A binder for this site on tRNA (cytidine(34)-2'-O)-methyltransferase faces a mixed chemical problem. Nonpolar side chains on the target's helices lie close to arginines and polar loops, so the binder has to cover greasy surface without stranding charges or hydrogen-bonding groups. Nothing here comes from a binding measurement: every structure and every effect is a prediction.

Target sequence: MRIALYQPDIPQNTGTILRLCACLEVEAHIIEPAGFPVSDRHFRRAGMDYLDRVSISRHVSWNAFRVWREADGGRLVLFTTKAATSYLAHRYEDTDILLFGRESAGVPDEVAESADQRLLIPIAEGMRSLNIAVSAAMALGEALRQTRHGVTNGDNAP

Starting minibinder: QLSYEELVRLARERAEARGISPEEAVEAMEAAADAGEEGLPIMNDLFNLFMDIGEEEEEDDEEYEEFMDLLTEALAKFAFAYGRRNYEELRQ

The predicted pose of the binder on its target:
Amino acid sequence: MRIALYQPDIPQNTGTILRLCACLEVEAHIIEPAGFPVSDRHFRRAGMDYLDRVSISRHVSWNAFRVWREADGGRLVLFTTKAATSYLAHRYEDTDILLFGRESAGVPDEVAESADQRLLIPIAEGMRSLNIAVSAAMALGEALRQTRHGVTNGDNAP
Amino acid sequence: QLSYEELVRLARERAEARGISPEEAVEAMEAAADAGEEGLPIMNDLFNLFMDIGEEEEEDDEEYEEFMDLLTEALAKFAFAYGRRNYEELRQ
């Protein structure tokens, strides 16, 4: 299971997501440019010691990430409020790459069209948009529940 | 057991009073798991509130680290519990 962040622009949320990835042993991918430097105080506080404990791959551009993913073969699973399929209906694979866009602007249409799957985290109408760190946690919670804990429709080995 | 509105009100009051501890933040987030489908908007509001408090009020890096560890753990626990509940409902 991998997470990819498209041009992240809020340092605290990015640091929190990387902390979550470290704790859950999930590879993280940053699709540059980020909206903040790696020296950002809020980013470093949110990530702290976990920034040295998480596997982070930085891709200089979307195209560099796309070339890497084509060689890797993992499915690109975009989380977006524009999707119709619930994130709970997807059958996750351990090689899936869970993609999250910018909090301010999501992803360009080109990026959305490149996704193998587009998923929504359902939330009641009229509610505020999910914080991207909350979205990442919800997605990882379900994906890892299916792939690491044997709670999918597959067998659970005792 | 606290209702959803009581939990949100309590968290906001303690944040405004600058008194909510990391343990209280975790307890509030874990209680949101019992709110069913409404638990996700509650968790989102609480997470944003506690992130803002942590950034503004916690000046000691060790206290900030402990706060963030507890908050991250509570968020992960919520995410696992929430998905399981909604998965069972979807299968009906």
């Amino acid at each position: 299971m991998r997470i990819a962040l498209y041009q992240p622009d809020i340092p605290q949320n990015t640091g929190t997501i990387l902390r979550l990835c470290a704790c859950l042993e999930v590879e993280a991918h940053i699709i540059e440019p980020a909206g903040f430097p790696v020296s950002d105080r809020h980013f470093r506080r949110a990530g702290m010691d976990y920034l040295d404990r998480v596997s982070i791959s930085r891709h200089v551009s979307w195209n560099a990430f796309r070339v890497w993913r084509e060689a890797d073969g993992g499915r690109l699973v975009l989380f977006t409020t524009k999707a119709a399929t619930s994130y709970l209906a997807h059958r996750y694979e351990d090689t899936d790459i869970l993609l999250f866009g910018r909090e301010s602007a999501g992803v360009p249409d080109e990026v959305a069209e490149s996704a193998d799957q587009r998923l929504l985290i359902p939330i009641a109408e009229g509610m505020r948009s999910l914080n991207i760190a909350v979205s990442a946690a919800m997605a990882l919670g379900e994906a890892l529940r299916q792939t690491r804990h044997g709670v999918t429709n597959g067998d659970n080995a005792p | 057991q606290l209702s959803y509105e009581e939990l949100v009100r309590l968290a906001r009051e303690r944040a405004e009073a600058r008194g909510i501890s990391p343990e209280e933040a975790v307890e509030a987030m874990e209680a949101a798991a019992d709110a069913g489908e409404e638990g996700l908007p509650i968790m989102n509001d609480l997470f944003n509130l506690f992130m803002d408090i942590g950034e503004e009020e916690e000046e000691d890096d060790e206290e900030y680290e402990e706060f963030m560890d507890l908050l991250t753990e509570a968020l992960a626990k919520f995410a696992f519990a929430y998905g399981r509940r909604n998965y069972e409902e979807l299968r009906q």

The binder meets the target mainly through its third and fourth helices. Each step edits the running best, initially the starting design, and is compared with it.

We begin with E65D and G83N. The binder's Glu65 forms a salt bridge with target Arg19 and rests on Met48, close to the like-charged Asp49, while its Gly83 only grazes the target. The pair is predicted to be helpful and enters the running best. Asp65 keeps both favorable contacts without the close approach to Asp49. Asn83 lies against target Tyr87 and Leu88, and hydrogen-bonds to that tyrosine and the Met138 backbone. Reduced repulsion and new hydrogen bonds could each explain the gain.

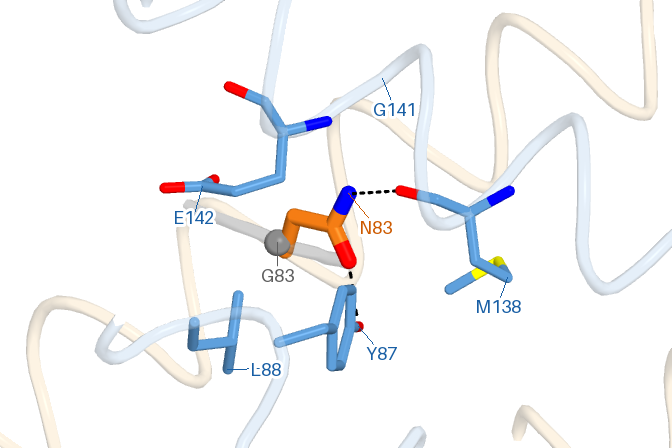
G83N near target Tyr87, Leu88 and Met138, with the old side chain gray, the new one orange and target residues blue. The close-ups each come from a single predicted structure, whose polar contacts are dashed; the text goes by what most predictions agree on, which may be fewer bonds.

Next comes A79Q, at an alanine that sits against target Ala137 and Met138. The variant is predicted to bind worse and is dropped. Glutamine keeps those contacts and reaches Gly141, but probably crowds a polar amide into a snug, nonpolar spot.

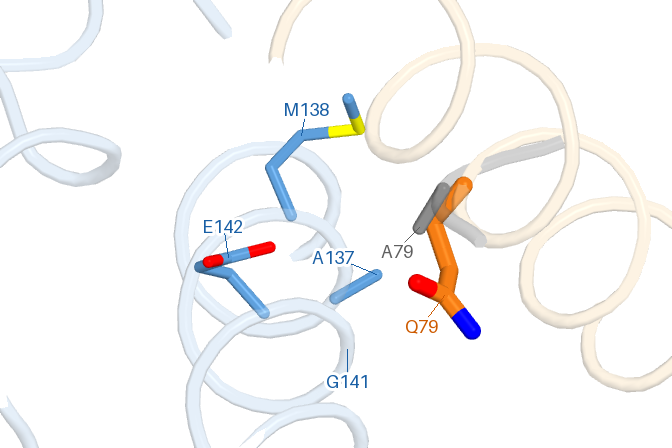
A79Q beside target Ala137, Met138 and Gly141.

M68S and R84Y arrive together. Binder Met68 lies against target Arg19, and Arg84 has no stable partner. Predicted binding is reduced, so neither stays. Ser68 still touches Arg19, Tyr84 merely brushes target Arg145, and binder Glu55 loses its hydrogen bond to target His42. Serine may cover the arginine less well, though the two edits cannot be separated.

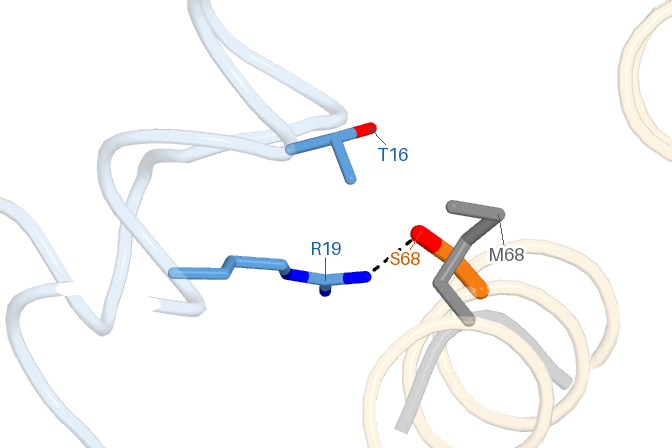
M68S with target Thr16 and Arg19.

M51L changes a methionine resting on target Gln12. It is predicted to be harmless, with no real gain, and the running best keeps methionine. Leucine makes the same contact, suggesting that either nonpolar side chain serves.

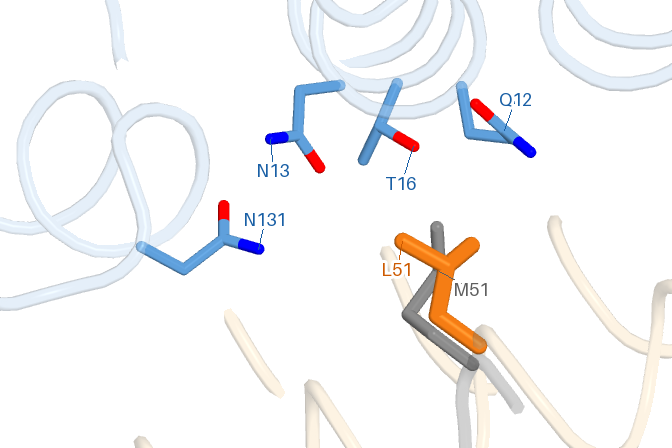
M51L near target Gln12, Asn13 and Thr16.

R84E reverses the charge of the binder's unpartnered Arg84. This edit is expected to help, and it is carried forward. Glu84 has no lasting contact either, although binder Asp65 gains a backbone hydrogen bond to target Arg19. Local contacts do not explain the gain; one possibility is that an acid is more comfortable in the neighborhood of target Arg145.

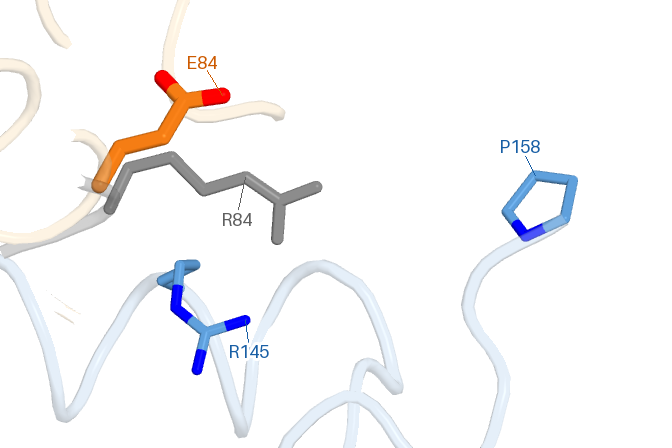
R84E with target Arg145 and Pro158.

The following step combines E59S and L75V. The binder's Glu59, in a loop, skims target Arg45, while its Leu75 nestles against Val134 and Ala137. The combination is expected to hurt and is set aside. Ser59 hydrogen-bonds to Arg45, but neighboring Glu58 loses its backbone bond to that arginine, and Val75 no longer reaches Val134. Either loss could outweigh the new bonding.

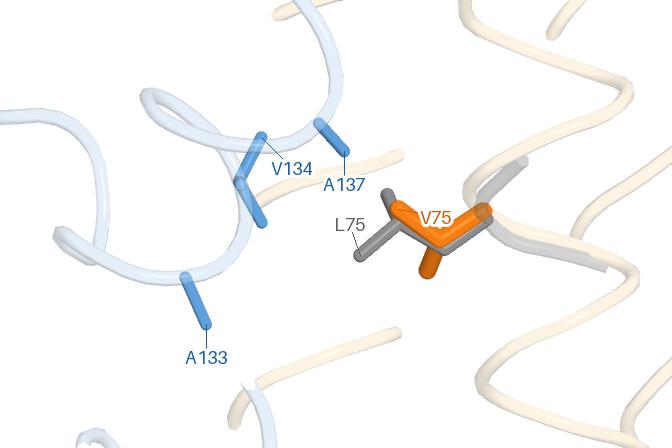
L75V beside target Ala133, Val134 and Ala137.

S21T and L70A alter two binder residues with no consistent target contact. Predicted binding is essentially unchanged, and the running best stands. Neither replacement engages the target, which fits the neutral result.

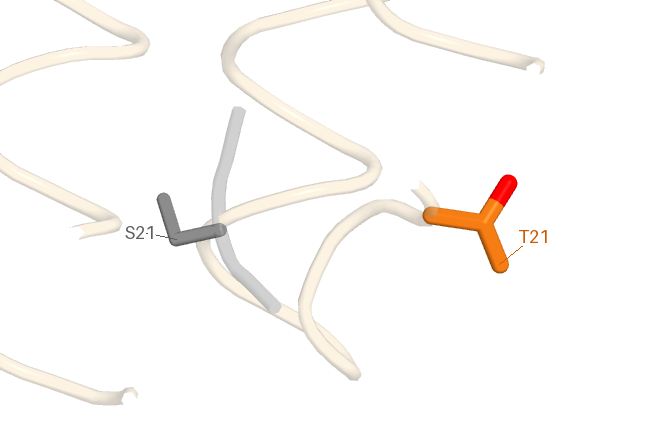
S21T, with the old binder laid onto the new pose and no target residue near enough to draw.

P41R replaces a third-helix proline that fits against target Ile123 and Met127. The edit is predicted to be harmful and is not kept. Arginine gives up both contacts and only grazes target Glu125. A compact nonpolar ring apparently suits this loop better than a long, charged chain.

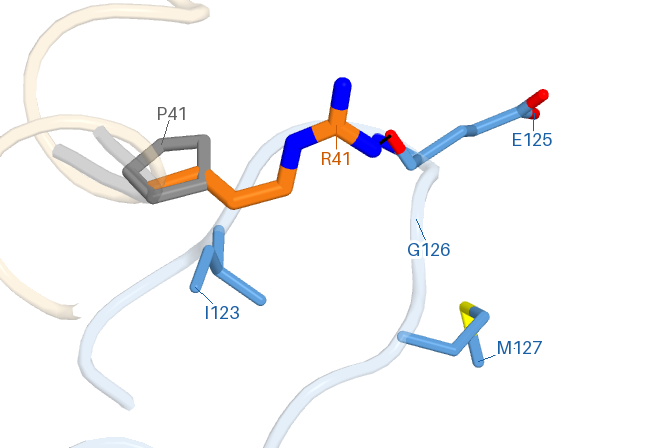
P41R near target Ile123, Glu125 and Met127.

Now consider F47Y with Y64W. Binder Phe47 contacts target Thr16, Asn131, Ala133 and Val134, and binder Tyr64 leans on Arg45 and Ala46. This design is predicted to bind worse and is discarded. Tyr47 keeps its neighbors and adds hydrogen bonds to target Asn13 and Thr16. However, Trp64 loses Ala46, and binder Glu55 and Glu58 lose their holds on His42 and Arg45. Either larger side chain might unsettle the fit; extra hydrogen bonds do not guarantee a gain.

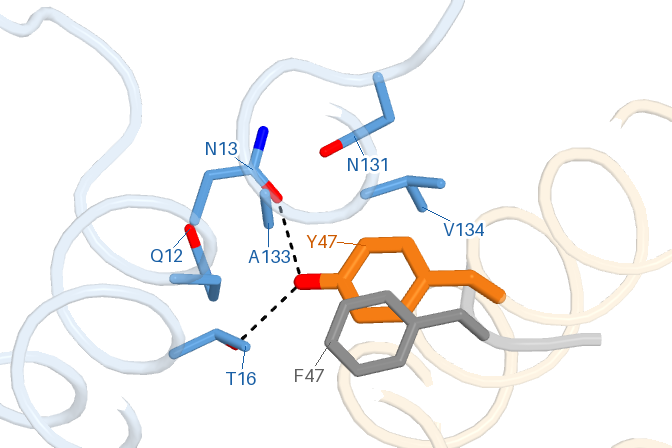
F47Y among target Asn13, Thr16, Asn131 and Val134.

E58D shortens the binder loop residue that makes a backbone hydrogen bond with target Arg45. Predicted binding is reduced, and glutamate stays. Asp58 has no persistent target contact. Because the lost bond involves backbone, the substitution may act by changing the loop's shape.

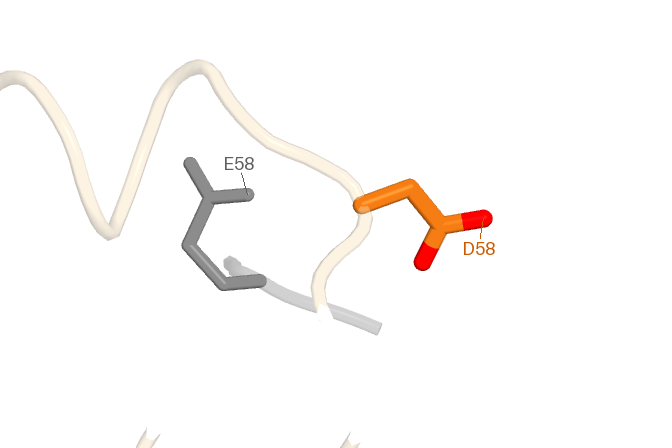
E58D, with the old binder overlaid on the new pose and no target residue close enough to show.

In the step pairing R14E with Y87F, the binder's Arg14 has no regular partner, and its own Tyr87 lies against target Arg145 and Asn153. The pair is expected to hurt, so both are dropped. Glu14 remains unengaged, while Phe87 keeps Arg145 but loses Asn153. The hydroxyl may suit this polar edge, although an indirect effect of R14E is also possible.

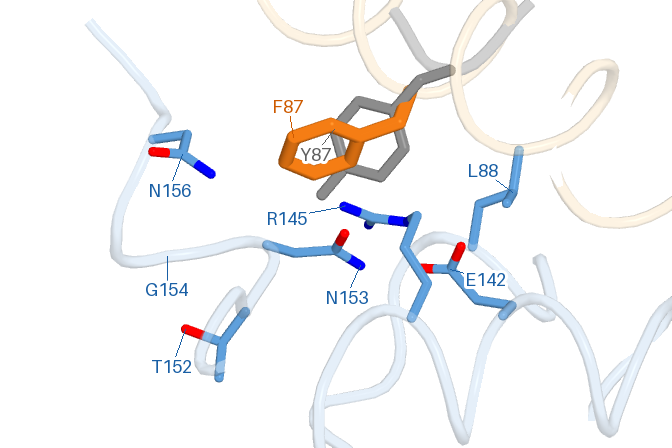
Y87F near target Arg145 and Asn153.

T72E puts an acid where threonine touches target Arg19 and Leu20. It is predicted to be harmful, and threonine is retained. Glu72 contacts Thr16 and Arg19 but forms no salt bridge and leaves Leu20. Binder Asp61 also loses its salt bridge to target Arg45, and Glu55 lets go of His42. The position probably needs a small, uncharged side chain despite the nearby arginine.

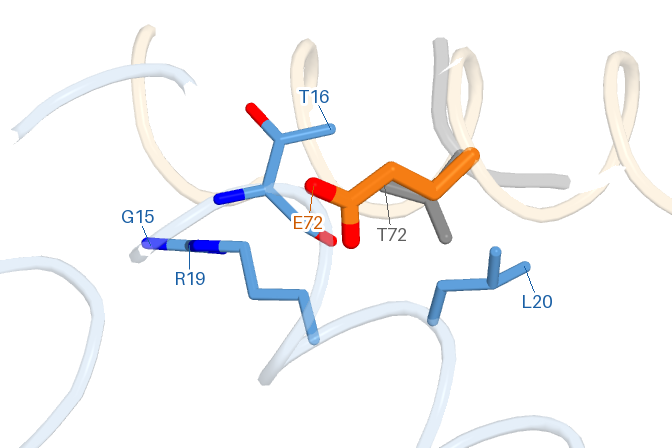
T72E with target Thr16, Arg19 and Leu20.

F47I swaps the binder ring lying among target Thr16, Asn131, Ala133 and Val134 for a branched aliphatic group. The variant is predicted to bind worse and is rejected. Isoleucine retains only Val134. Binder Met51 picks up target Asn13 and Thr16, but this seemingly cannot replace the ring's broad coverage.

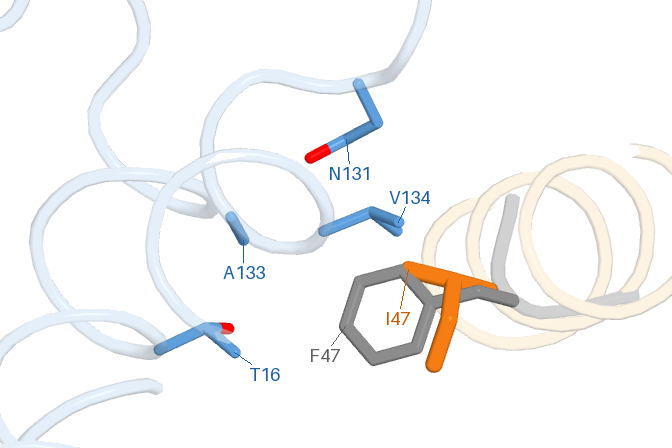
F47I beside target Thr16, Asn131, Ala133 and Val134.

E58D returns, now with L90I. In the running best, Glu58 makes its backbone bond with target Arg45, and Leu90 touches target Leu88. Predicted binding is reduced, so neither is adopted. This time Asp58 forms a salt bridge with Arg45, and Ile90 adds target Ala89. Both Asp58 variants lack the backbone bond, hinting that it matters more than the charge pair, though L90I remains untested alone.

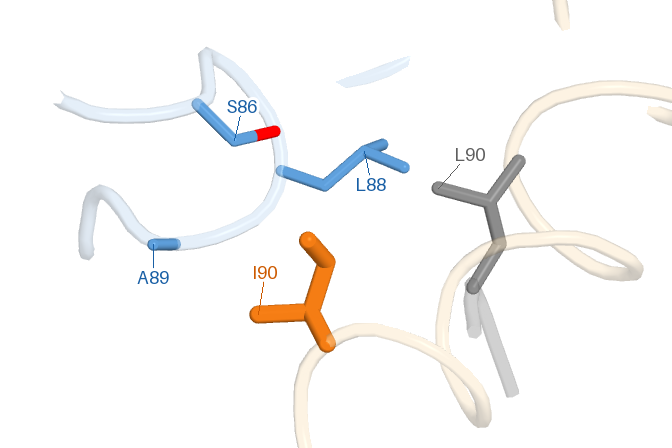
L90I near target Ser86, Leu88 and Ala89, with the old binder laid onto the new pose.

M68E places a negative charge where methionine covers target Arg19. The edit is expected to hurt and is left behind. Glu68 hydrogen-bonds to target Thr16 and touches Arg19 without a salt bridge, while binder Glu58 and Asp65 lose their backbone bonds to Arg45 and Arg19. Together with the serine variant, this suggests a preference for nonpolar cover along the arginine's hydrocarbon stem.

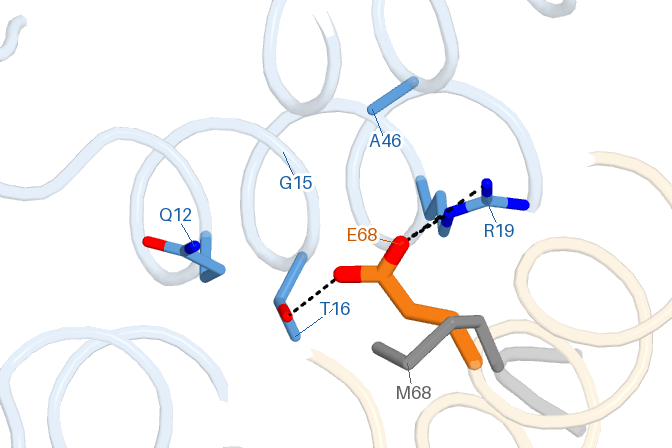
M68E with target Thr16 and Arg19.

A76G removes a methyl group that makes only glancing contact with target Leu20. The design is predicted to bind far worse, and alanine stays. Gly76 loses that contact, and binder Ala79 loses target Ala137. Such small contact changes hardly account for the drop; glycine may destabilize the fourth helix, which carries much of the interface.

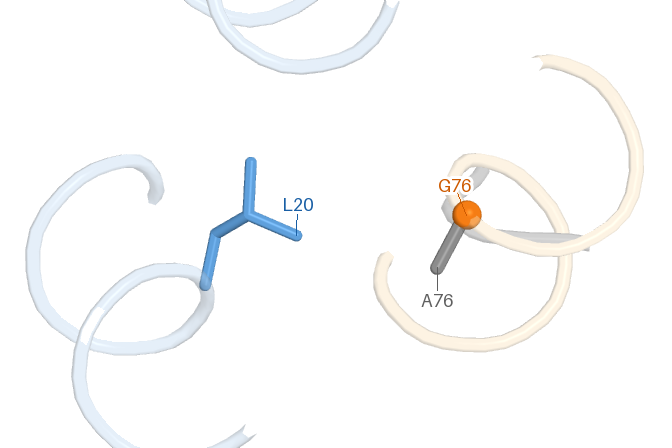
A76G beside target Leu20.

P41K and A76R replace the proline on target Ile123 and Met127 and the alanine near target Leu20. They are predicted to be harmful together and are not carried forward. Lys41 touches Ala124 and Met127 but loses Ile123, as arginine did. Arg76 lies against target Leu20 and Leu24, bringing charge to nonpolar surface. Either edit could be responsible.

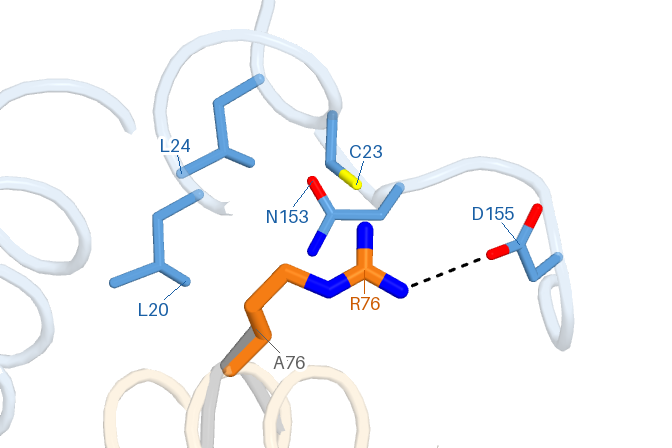
A76R near target Leu20, Cys23 and Leu24.

L40W enlarges a leucine seated against target Leu130 and Met138. Predicted binding is greatly reduced, and the edit is discarded. The binder can no longer be placed reliably, so new contacts cannot be assigned. The indole is probably too bulky for the space leucine occupies.

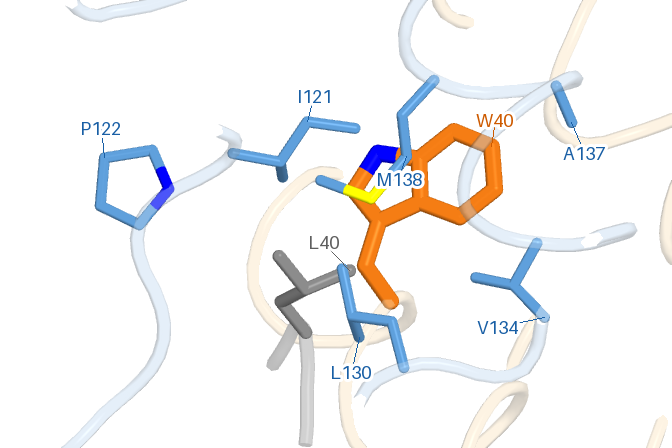
L40W among target Ile121, Leu130, Val134 and Met138.

The best design overall carries E65D, G83N and R84E. It is predicted to bind better than the starting design, with a confidently modelled interface.

Final sequence: QLSYEELVRLARERAEARGISPEEAVEAMEAAADAGEEGLPIMNDLFNLFMDIGEEEEEDDEEYDEFMDLLTEALAKFAFAYNERNYEELRQ

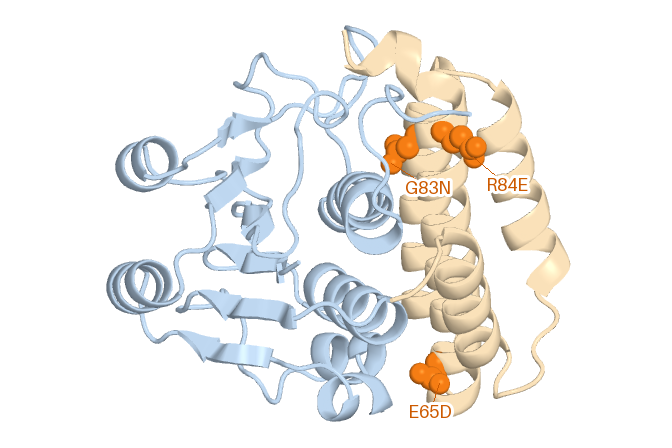
The final complex, with the target pale blue, the binder pale orange and side chains that differ from the start as orange spheres.

The predictions favor a closely fitted nonpolar center: binder Leu40, Phe47, Leu75 and Ala79 against the target surface around Leu130, Val134, Ala137 and Met138, with Pro41 on target Ile123 and Met127. Near target Arg19 and Leu20, they favor nonpolar Met68, small Thr72 and helix-forming Ala76. Binder position 51 accepts methionine or leucine.

Around this center, the modelled interface uses binder Asp65 and Asp69 to pair with target Arg19, Asp61 and Glu58 to hold Arg45, and Asn44 and Asn48 to hydrogen-bond with Asn131. The favored design also has an amide at binder position 83, bonding to target Tyr87 and the Met138 backbone, and an acid at 84. The predictions argue against extra bulk at binder positions 40 and 79, positive charge at 41, lost ring coverage at 47, aspartate at 58, glutamate at 68 or 72, and glycine at 76.